Researcher: The target is subunit IIA of a PTS lactose/cellobiose transporter from Gammaproteobacteria: MDNSEMEGLLIELITNAGEARSCAMQALYTARENKWQEVDECLRQAKQAVREAHKIQTRLIGMDEGEGKVKVTLITVHAQDHLMNALLCLDLAEEIIVLRKEIAVSQ

The starting binder is a nanobody: QVQLVESGGGLVQAGGSLRLSCAASGFTGPILAMHWYRQAPGKEREWVAAIVVKSGSTHYADSVKGRFTISRDNAKNTVYLQMNSLKPEDTAVYYCNVAEEKGPGGYRRYWGQGTQVTVSA

Structure prediction before any mutation:
């Protein structure tokens, strides 16, 4: 089966996950400078990118219909790795930012 | 500053054709892919087509496959969407999107303002 649509959606998943990761890392870099309003905007953008990636993942699951109709290839595993890594990166970035805020206040 | 400018929209009768263009500028890093999306009134924005810059490979939503062709002008960072055999259900605002590489596993996505396509019965 030529699944041009699935391959296009996997590219979208990878790039939205990558945007979430990039925004989470930018939030961390910005937090070093105590620019808290800019940090909040970076985190908002990261969360938006995660929501878009989840919509794509939901569509891919729907195409599979729970019956394995979507062939699992290295690119599908790669796309899921990007999403999981971006989610973990965002979670950790938020915890580190909380810590930085507490340090800035106590000084 | 990154800019994406779409053009080529308009009103056309069913069965007709239109060619959309998106001029992209201001990127500082490599571009992975360029895309077309569309959004009809009252519906969520949906992906239509993609072109991967390095390989030239193209990908299409099932609803447009065989009727639409995405292409790119390497020299001008311009992406095109040739739309043939247009149907009233193709009526939407069409958006250009570009994914720029931002280090390992990182990307930044940019959107144009959109161009209206209206297909009359």
């Amino acid at each position: 089966m030529d699944n041009s649509e699935m391959e296009g959606l996997l590219i979208e998943l990878i790039t939205n996950a990558g945007e979430a990761r990039s925004c989470a890392m930018q939030a961390l870099y910005t937090a070093r400078e105590n620019k808290w309003q800019e940090v909040d905007e970076c985190l908002r953008q990261a969360k938006q990118a995660v929501r878009e990636a989840h919509k794509i993942q939901t569509r891919l699951i729907g195409m599979d219909e729970g019956e394995g109709k979507v062939k699992v290839t290295l690119i599908t595993v790669h796309a899921q790795d990007h999403l999981m890594n971006a989610l973990l990166c965002l979670d950790l970035a938020e915890e580190i930012i909380v810590l930085r805020k507490e340090i800035a206040v106590s000084q | 500053q990154v800019q994406l400018v779409e053009s080529g929209g308009g009103l056309v009768q069913a069965g007709g054709s239109l060619r959309l263009s998106c001029a992209a500028s201001g990127f500082t890093g490599p571009i992975l892919a360029m895309h077309w999306y569309r959004q009809a009134p009252g519906k969520e924005r949906e992906w239509v087509a993609a072109i991967v810059v390095k390989s030239g490979s193209t990908h299409y939503a099932d609803s447009v496959k065989g009727r639409f062709t995405i292409s790119r002008d390497n020299a001008k960072n311009t992406v095109y969407l040739q739309m043939n055999s247009l149907k009233p259900e193709d009526t939407a605002v069409y958006y250009c999107n570009v994914a720029e590489e931002k280090g390992p596993g990182g990307y930044r996505r940019y959107w144009g303002q959109g161009t209206q396509v209206t297909v009359s019965a």

Where does it sit?

Modeller: Mainly along the target's N-terminal helix. The binder's framework and CDR2 cover the stretch from Asp2 to Glu12, while CDR3 lies over Ile14 to Ser22. Nanobody numbering here is sequential. All structures and binding effects are computed predictions rather than laboratory measurements.

Researcher: What happens with valine in place of the binder's Ala33, in CDR1, and glutamine in place of Arg109, in CDR3?

Modeller: The pair is favored by the calculation and becomes the parent, the best design so far, on which further substitutions are made. Valine packs against target Ile11, which alanine only grazed. Glutamine gives up arginine's salt bridge to target Glu12 and its Thr15 contacts, but hydrogen-bonds to Asn16 and Glu19. Binder His35 also loses its hold on Glu12. Better hydrophobic packing and new hydrogen bonds may outweigh those losses, though neither substitution can be credited alone.

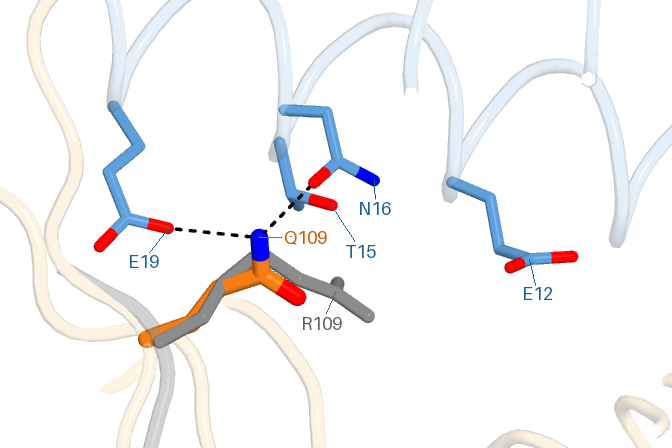
Glutamine in place of Arg109 beside target Glu12, Thr15, Asn16 and Glu19, with the old side chain gray, the new one orange and target residues blue. The close-ups each come from a single predicted structure, whose polar contacts are dashed; the text counts only contacts that most of the models share.

Researcher: And leucine in place of Gly106, in CDR3?

Modeller: Predicted binding is about the same, so the parent stays. Leucine rests on target Arg21 and Ser22, which glycine hardly reached, but binder Ala99 loses its packing on target Thr15. Covering those polar residues seems to offer little.

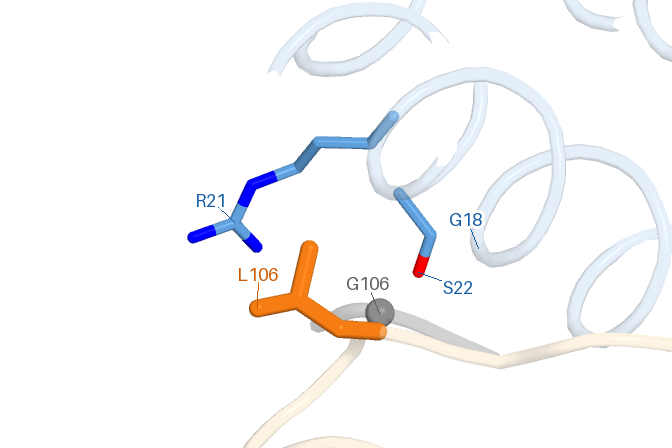
Leucine in place of Gly106, with target Gly18, Arg21 and Ser22.

Researcher: What about threonine in place of Gln109?

Modeller: It is a far poorer predicted binder and is dropped. No reliable bound arrangement emerges, so its contacts cannot be read. Threonine is short and branches next to the backbone, and probably cannot reach target Asn16 and Glu19 as glutamine does.

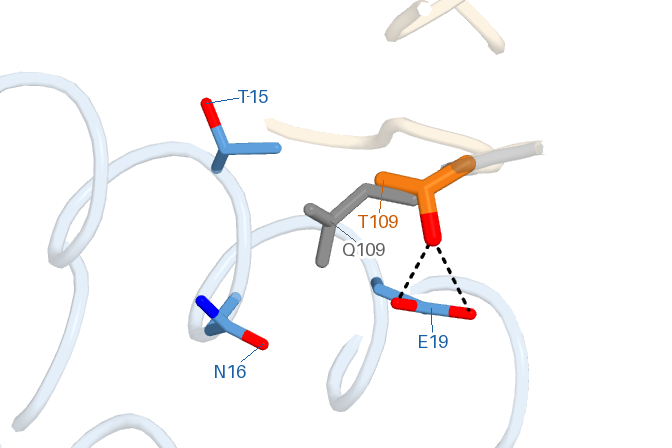
Threonine in place of Gln109, with target Thr15, Asn16 and Glu19.

Researcher: How does tryptophan in place of Tyr107, in CDR3, fare?

Modeller: It is predicted to impair binding, so tyrosine stays. Tyrosine lies on target Ile14, Thr15 and Gly18, while its backbone hydrogen-bonds to Gly18, Glu19 and Ser22. Tryptophan keeps those bonds and reaches target His82, but loses Thr15, as does binder Ala99. The larger ring may fit less well against the helix.

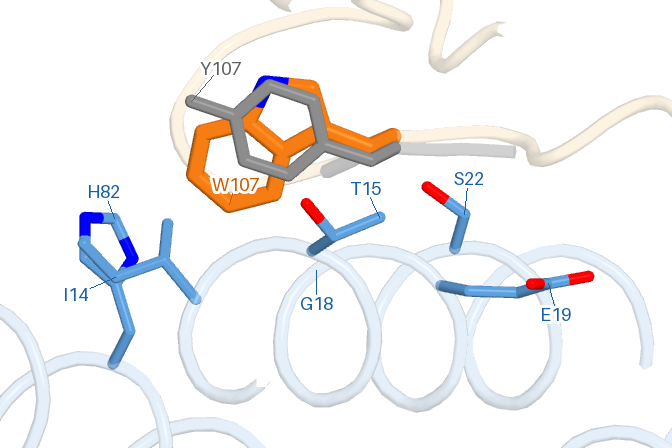
Tryptophan in place of Tyr107, with target Ile14, Thr15, Gly18, Glu19, Ser22 and His82.

Researcher: And aspartate in place of Tyr107?

Modeller: The calculation strongly disfavors it and finds no convincing placement, so it is set aside. Aspartate has no ring to lay over target Ile14 and Gly18, and its negative charge near Glu19 may add repulsion.

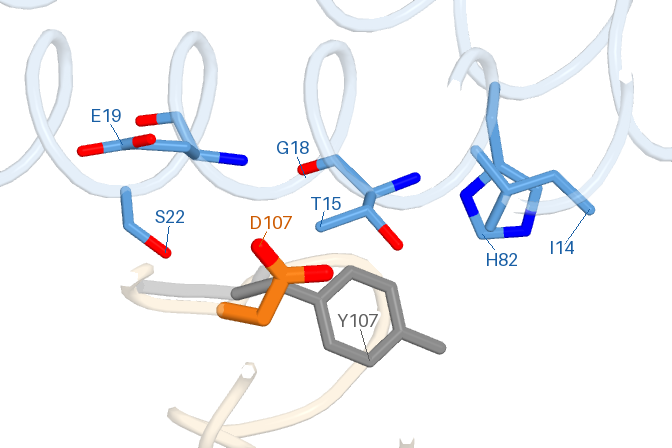
Aspartate in place of Tyr107, with target Ile14, Thr15, Gly18, Glu19, Ser22 and His82.

Researcher: Suppose a variant has proline in place of His59, in CDR2, and valine in place of Gln109.

Modeller: That is a much poorer predicted binder, and neither substitution is kept. Proline keeps histidine's packing and adds target Ser4, but cannot hydrogen-bond to Glu7, which binder Ser57 now does instead. Valine still touches target Glu19 but loses the hydrogen bonds to it and Asn16. Binder Tyr107 also loses its backbone bond to Glu19. The result resembles that of threonine, also short and branched, at 109, but proline could share the blame.

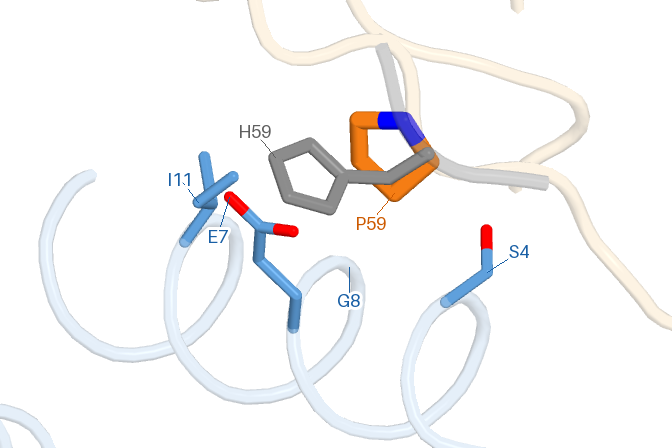
Proline in place of His59, with target Ser4, Glu7, Gly8 and Ile11.

Researcher: What does glycine in place of Lys102, in CDR3, do?

Modeller: It is predicted to impair binding severely, so lysine remains. The complex has no dependable model. Lysine only brushes target Ser22, so contacts do not explain this; glycine may make the loop too flexible.

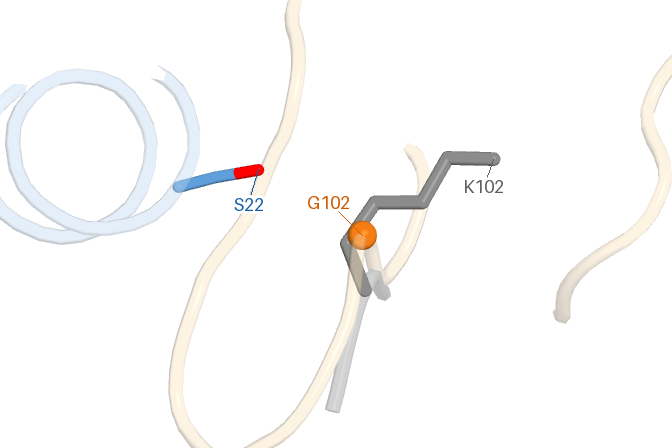
Glycine in place of Lys102, with target Ser22.

Researcher: And methionine in place of His35, in CDR1?

Modeller: This variant is a better predicted binder and becomes the parent. Both side chains sit just at the edge of target Ile11, Glu12 and Thr15, and the visible gain is binder Gln109 packing on Thr15. Direct contacts explain little. Since histidine no longer bonds to Glu12 in the parent, a flexible nonpolar residue may suit the space better.

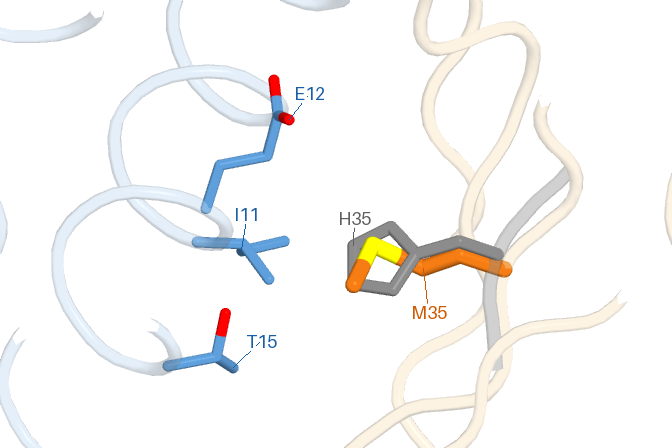
Methionine in place of His35, with target Ile11, Glu12 and Thr15.

Researcher: What about aspartate in place of Lys54, in CDR2?

Modeller: The calculation is essentially indifferent, and the parent stands. Neither residue makes lasting contact with the target, which is presumably why reversing the charge matters so little.

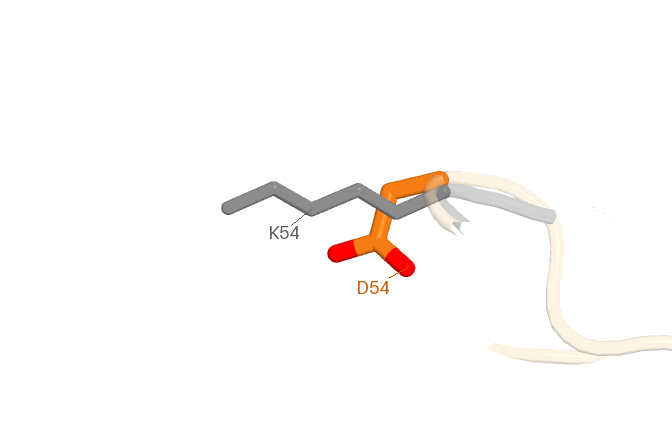
Aspartate in place of Lys54, with no target residue close enough to draw.

Researcher: How about glutamine in place of Lys102?

Modeller: Predicted binding hardly changes, so it is not adopted. Glutamine skims target Ser22 just as lysine does. The positive charge therefore looks dispensable, and the glycine result more likely reflects loop shape.

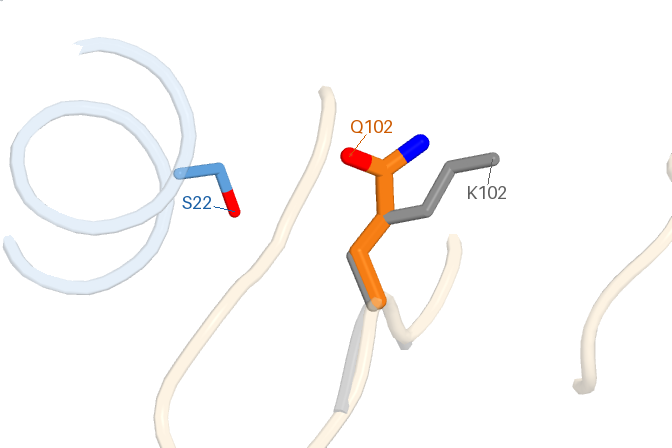
Glutamine in place of Lys102, with target Ser22.

Researcher: And tyrosine in place of Leu32, in CDR1?

Modeller: It is predicted to improve binding and joins the parent. Leucine scarcely meets target Thr15, whereas tyrosine packs against it. The longer, flat side chain probably fills a gap around that threonine, which binder Ala99, Tyr107 and Gln109 also contact.

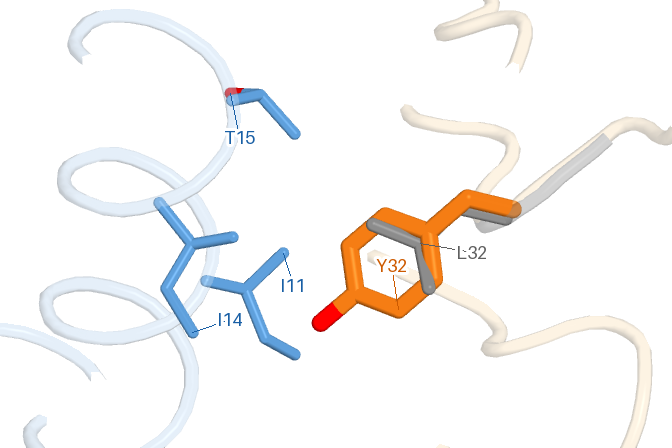
Tyrosine in place of Leu32, with target Ile11, Ile14 and Thr15.

Researcher: What of histidine in place of Val33 together with glutamine in place of Tyr107?

Modeller: The pair is heavily disfavored by the calculation and is discarded. Histidine keeps valine's contact with target Ile11, and both new residues hydrogen-bond to Thr15. However, glutamine loses tyrosine's packing on Ile14 and Thr15, and binder Tyr32 and Ala99 come away from Thr15. Hydrogen bonds may be a poor exchange for that packing, though the two substitutions cannot be separated.

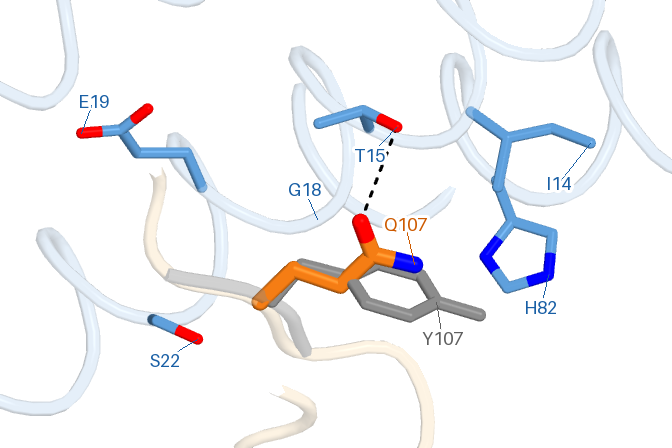
Glutamine in place of Tyr107, with target Ile14, Thr15, Gly18, Glu19, Ser22 and His82.

Researcher: And leucine in place of Ala99, in CDR3?

Modeller: It is a far poorer predicted binder, with no trustworthy docked structure, so alanine stays. Alanine's methyl group already meets target Thr15, and there is probably no room for leucine.

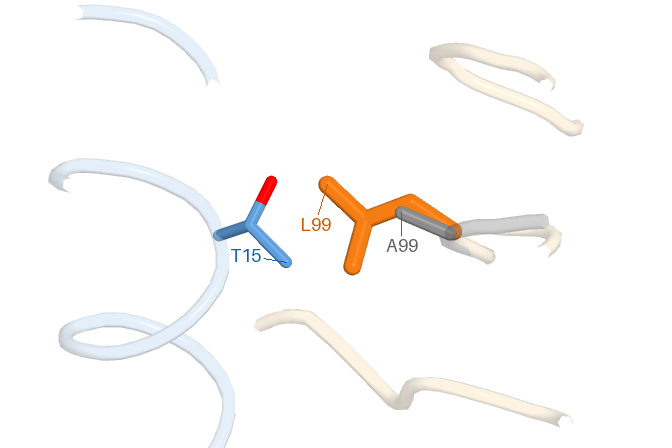
Leucine in place of Ala99, with target Thr15.

Researcher: What does arginine in place of Gly105, in CDR3, bring?

Modeller: No clear change in predicted binding, and the parent is retained. Glycine makes only glancing contact. Arginine extends to target His82 and Asn85, but brings its positive charge near target Arg21, so packing and repulsion may cancel.

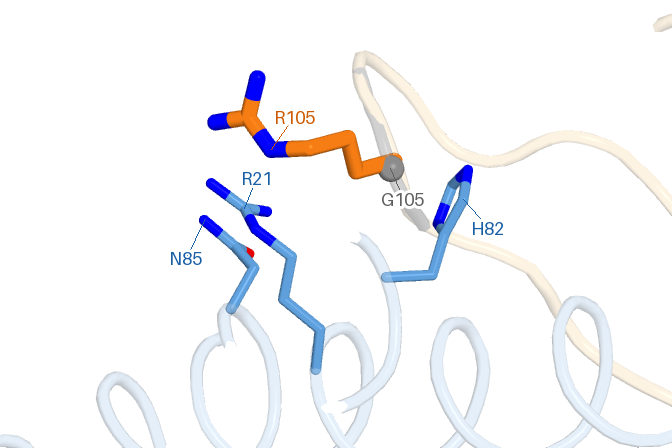
Arginine in place of Gly105, with target Arg21, His82 and Asn85.

Researcher: And glycine in place of the neighboring Pro104?

Modeller: The calculation rates it level with the parent, which keeps proline. The hydrogen bond to target Arg21 comes from the binder's backbone, so glycine makes it too. Proline's rigidity appears unnecessary here.

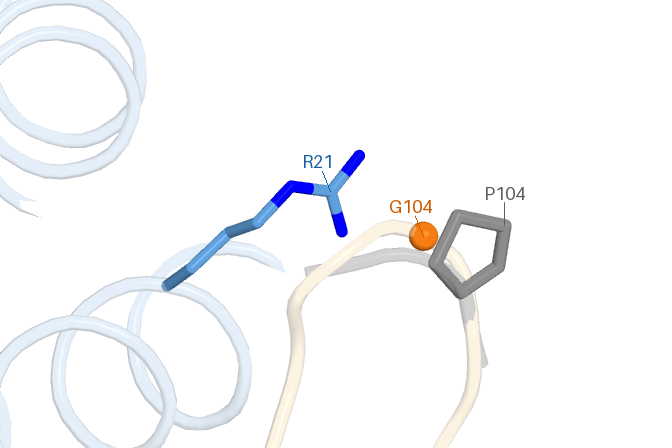
Glycine in place of Pro104, with target Arg21.

Researcher: What about histidine in place of Tyr107?

Modeller: It is a comparable predicted binder and does not displace the parent. Histidine preserves the packing on target Ile14, Thr15 and Gly18, and adds a hydrogen bond to the backbone of Ile14 while losing the backbone bond to Glu19. This suggests that a single flat ring suits the spot, whether tyrosine's or histidine's.

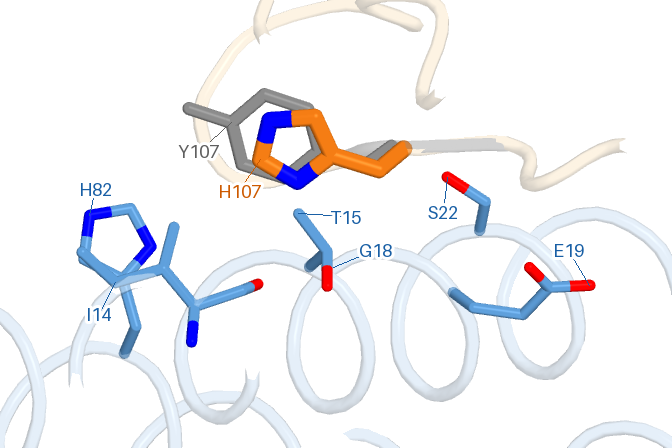
Histidine in place of Tyr107, with target Ile14, Thr15, Gly18, Glu19, Ser22 and His82.

Researcher: And histidine in place of Arg108, in CDR3?

Modeller: Predicted binding is again little changed, so arginine stays. Its starting salt bridge to target Glu19 has faded to a slight touch in the parent. Histidine hydrogen-bonds to Glu19, but binder Gln109 stops packing there, perhaps an even trade.

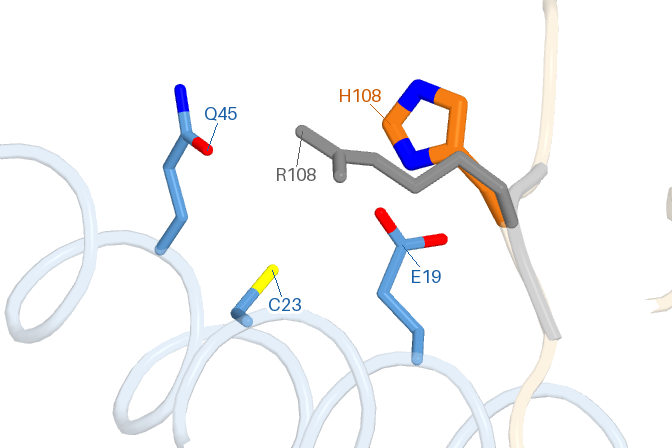
Histidine in place of Arg108, with target Glu19, Cys23 and Gln45.

Researcher: Which design is best overall?

Modeller: The one with Tyr32, Val33, Met35 and Gln109, a far better predicted binder than the start, with a confidently modelled interface: QVQLVESGGGLVQAGGSLRLSCAASGFTGPIYVMMWYRQAPGKEREWVAAIVVKSGSTHYADSVKGRFTISRDNAKNTVYLQMNSLKPEDTAVYYCNVAEEKGPGGYRQYWGQGTQVTVSA

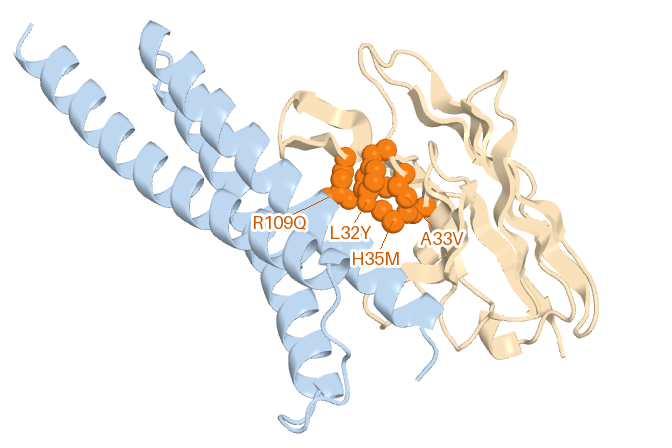
The final complex, with the target pale blue, the binder pale orange and side chains that differ from the start as orange spheres.

Researcher: So what does this target want from a binder?

Modeller: The predictions favor close packing around target Ile11, Ile14, Thr15 and Gly18. On the binder, that means tyrosine at 32, small alanine at 99, a single aromatic ring at 107, and methionine over histidine at 35. Valine at 33 and glutamine at 109 are favored as a pair, one covering Ile11 and the other reaching Asn16 and Glu19 with hydrogen bonds.

Binder Tyr37, Trp47, His59 and Lys65 hold the target's acidic N-terminal stretch in the model, though none is varied alone. Binder positions 54, 104, 105, 106 and 108 tolerate their substitutions without a clear predicted gain. The calculation argues against bulk at 99, glycine at 102, aspartate or tryptophan at 107, short branched residues at 109 and, more tentatively, trading the packing around target Thr15 for hydrogen bonds.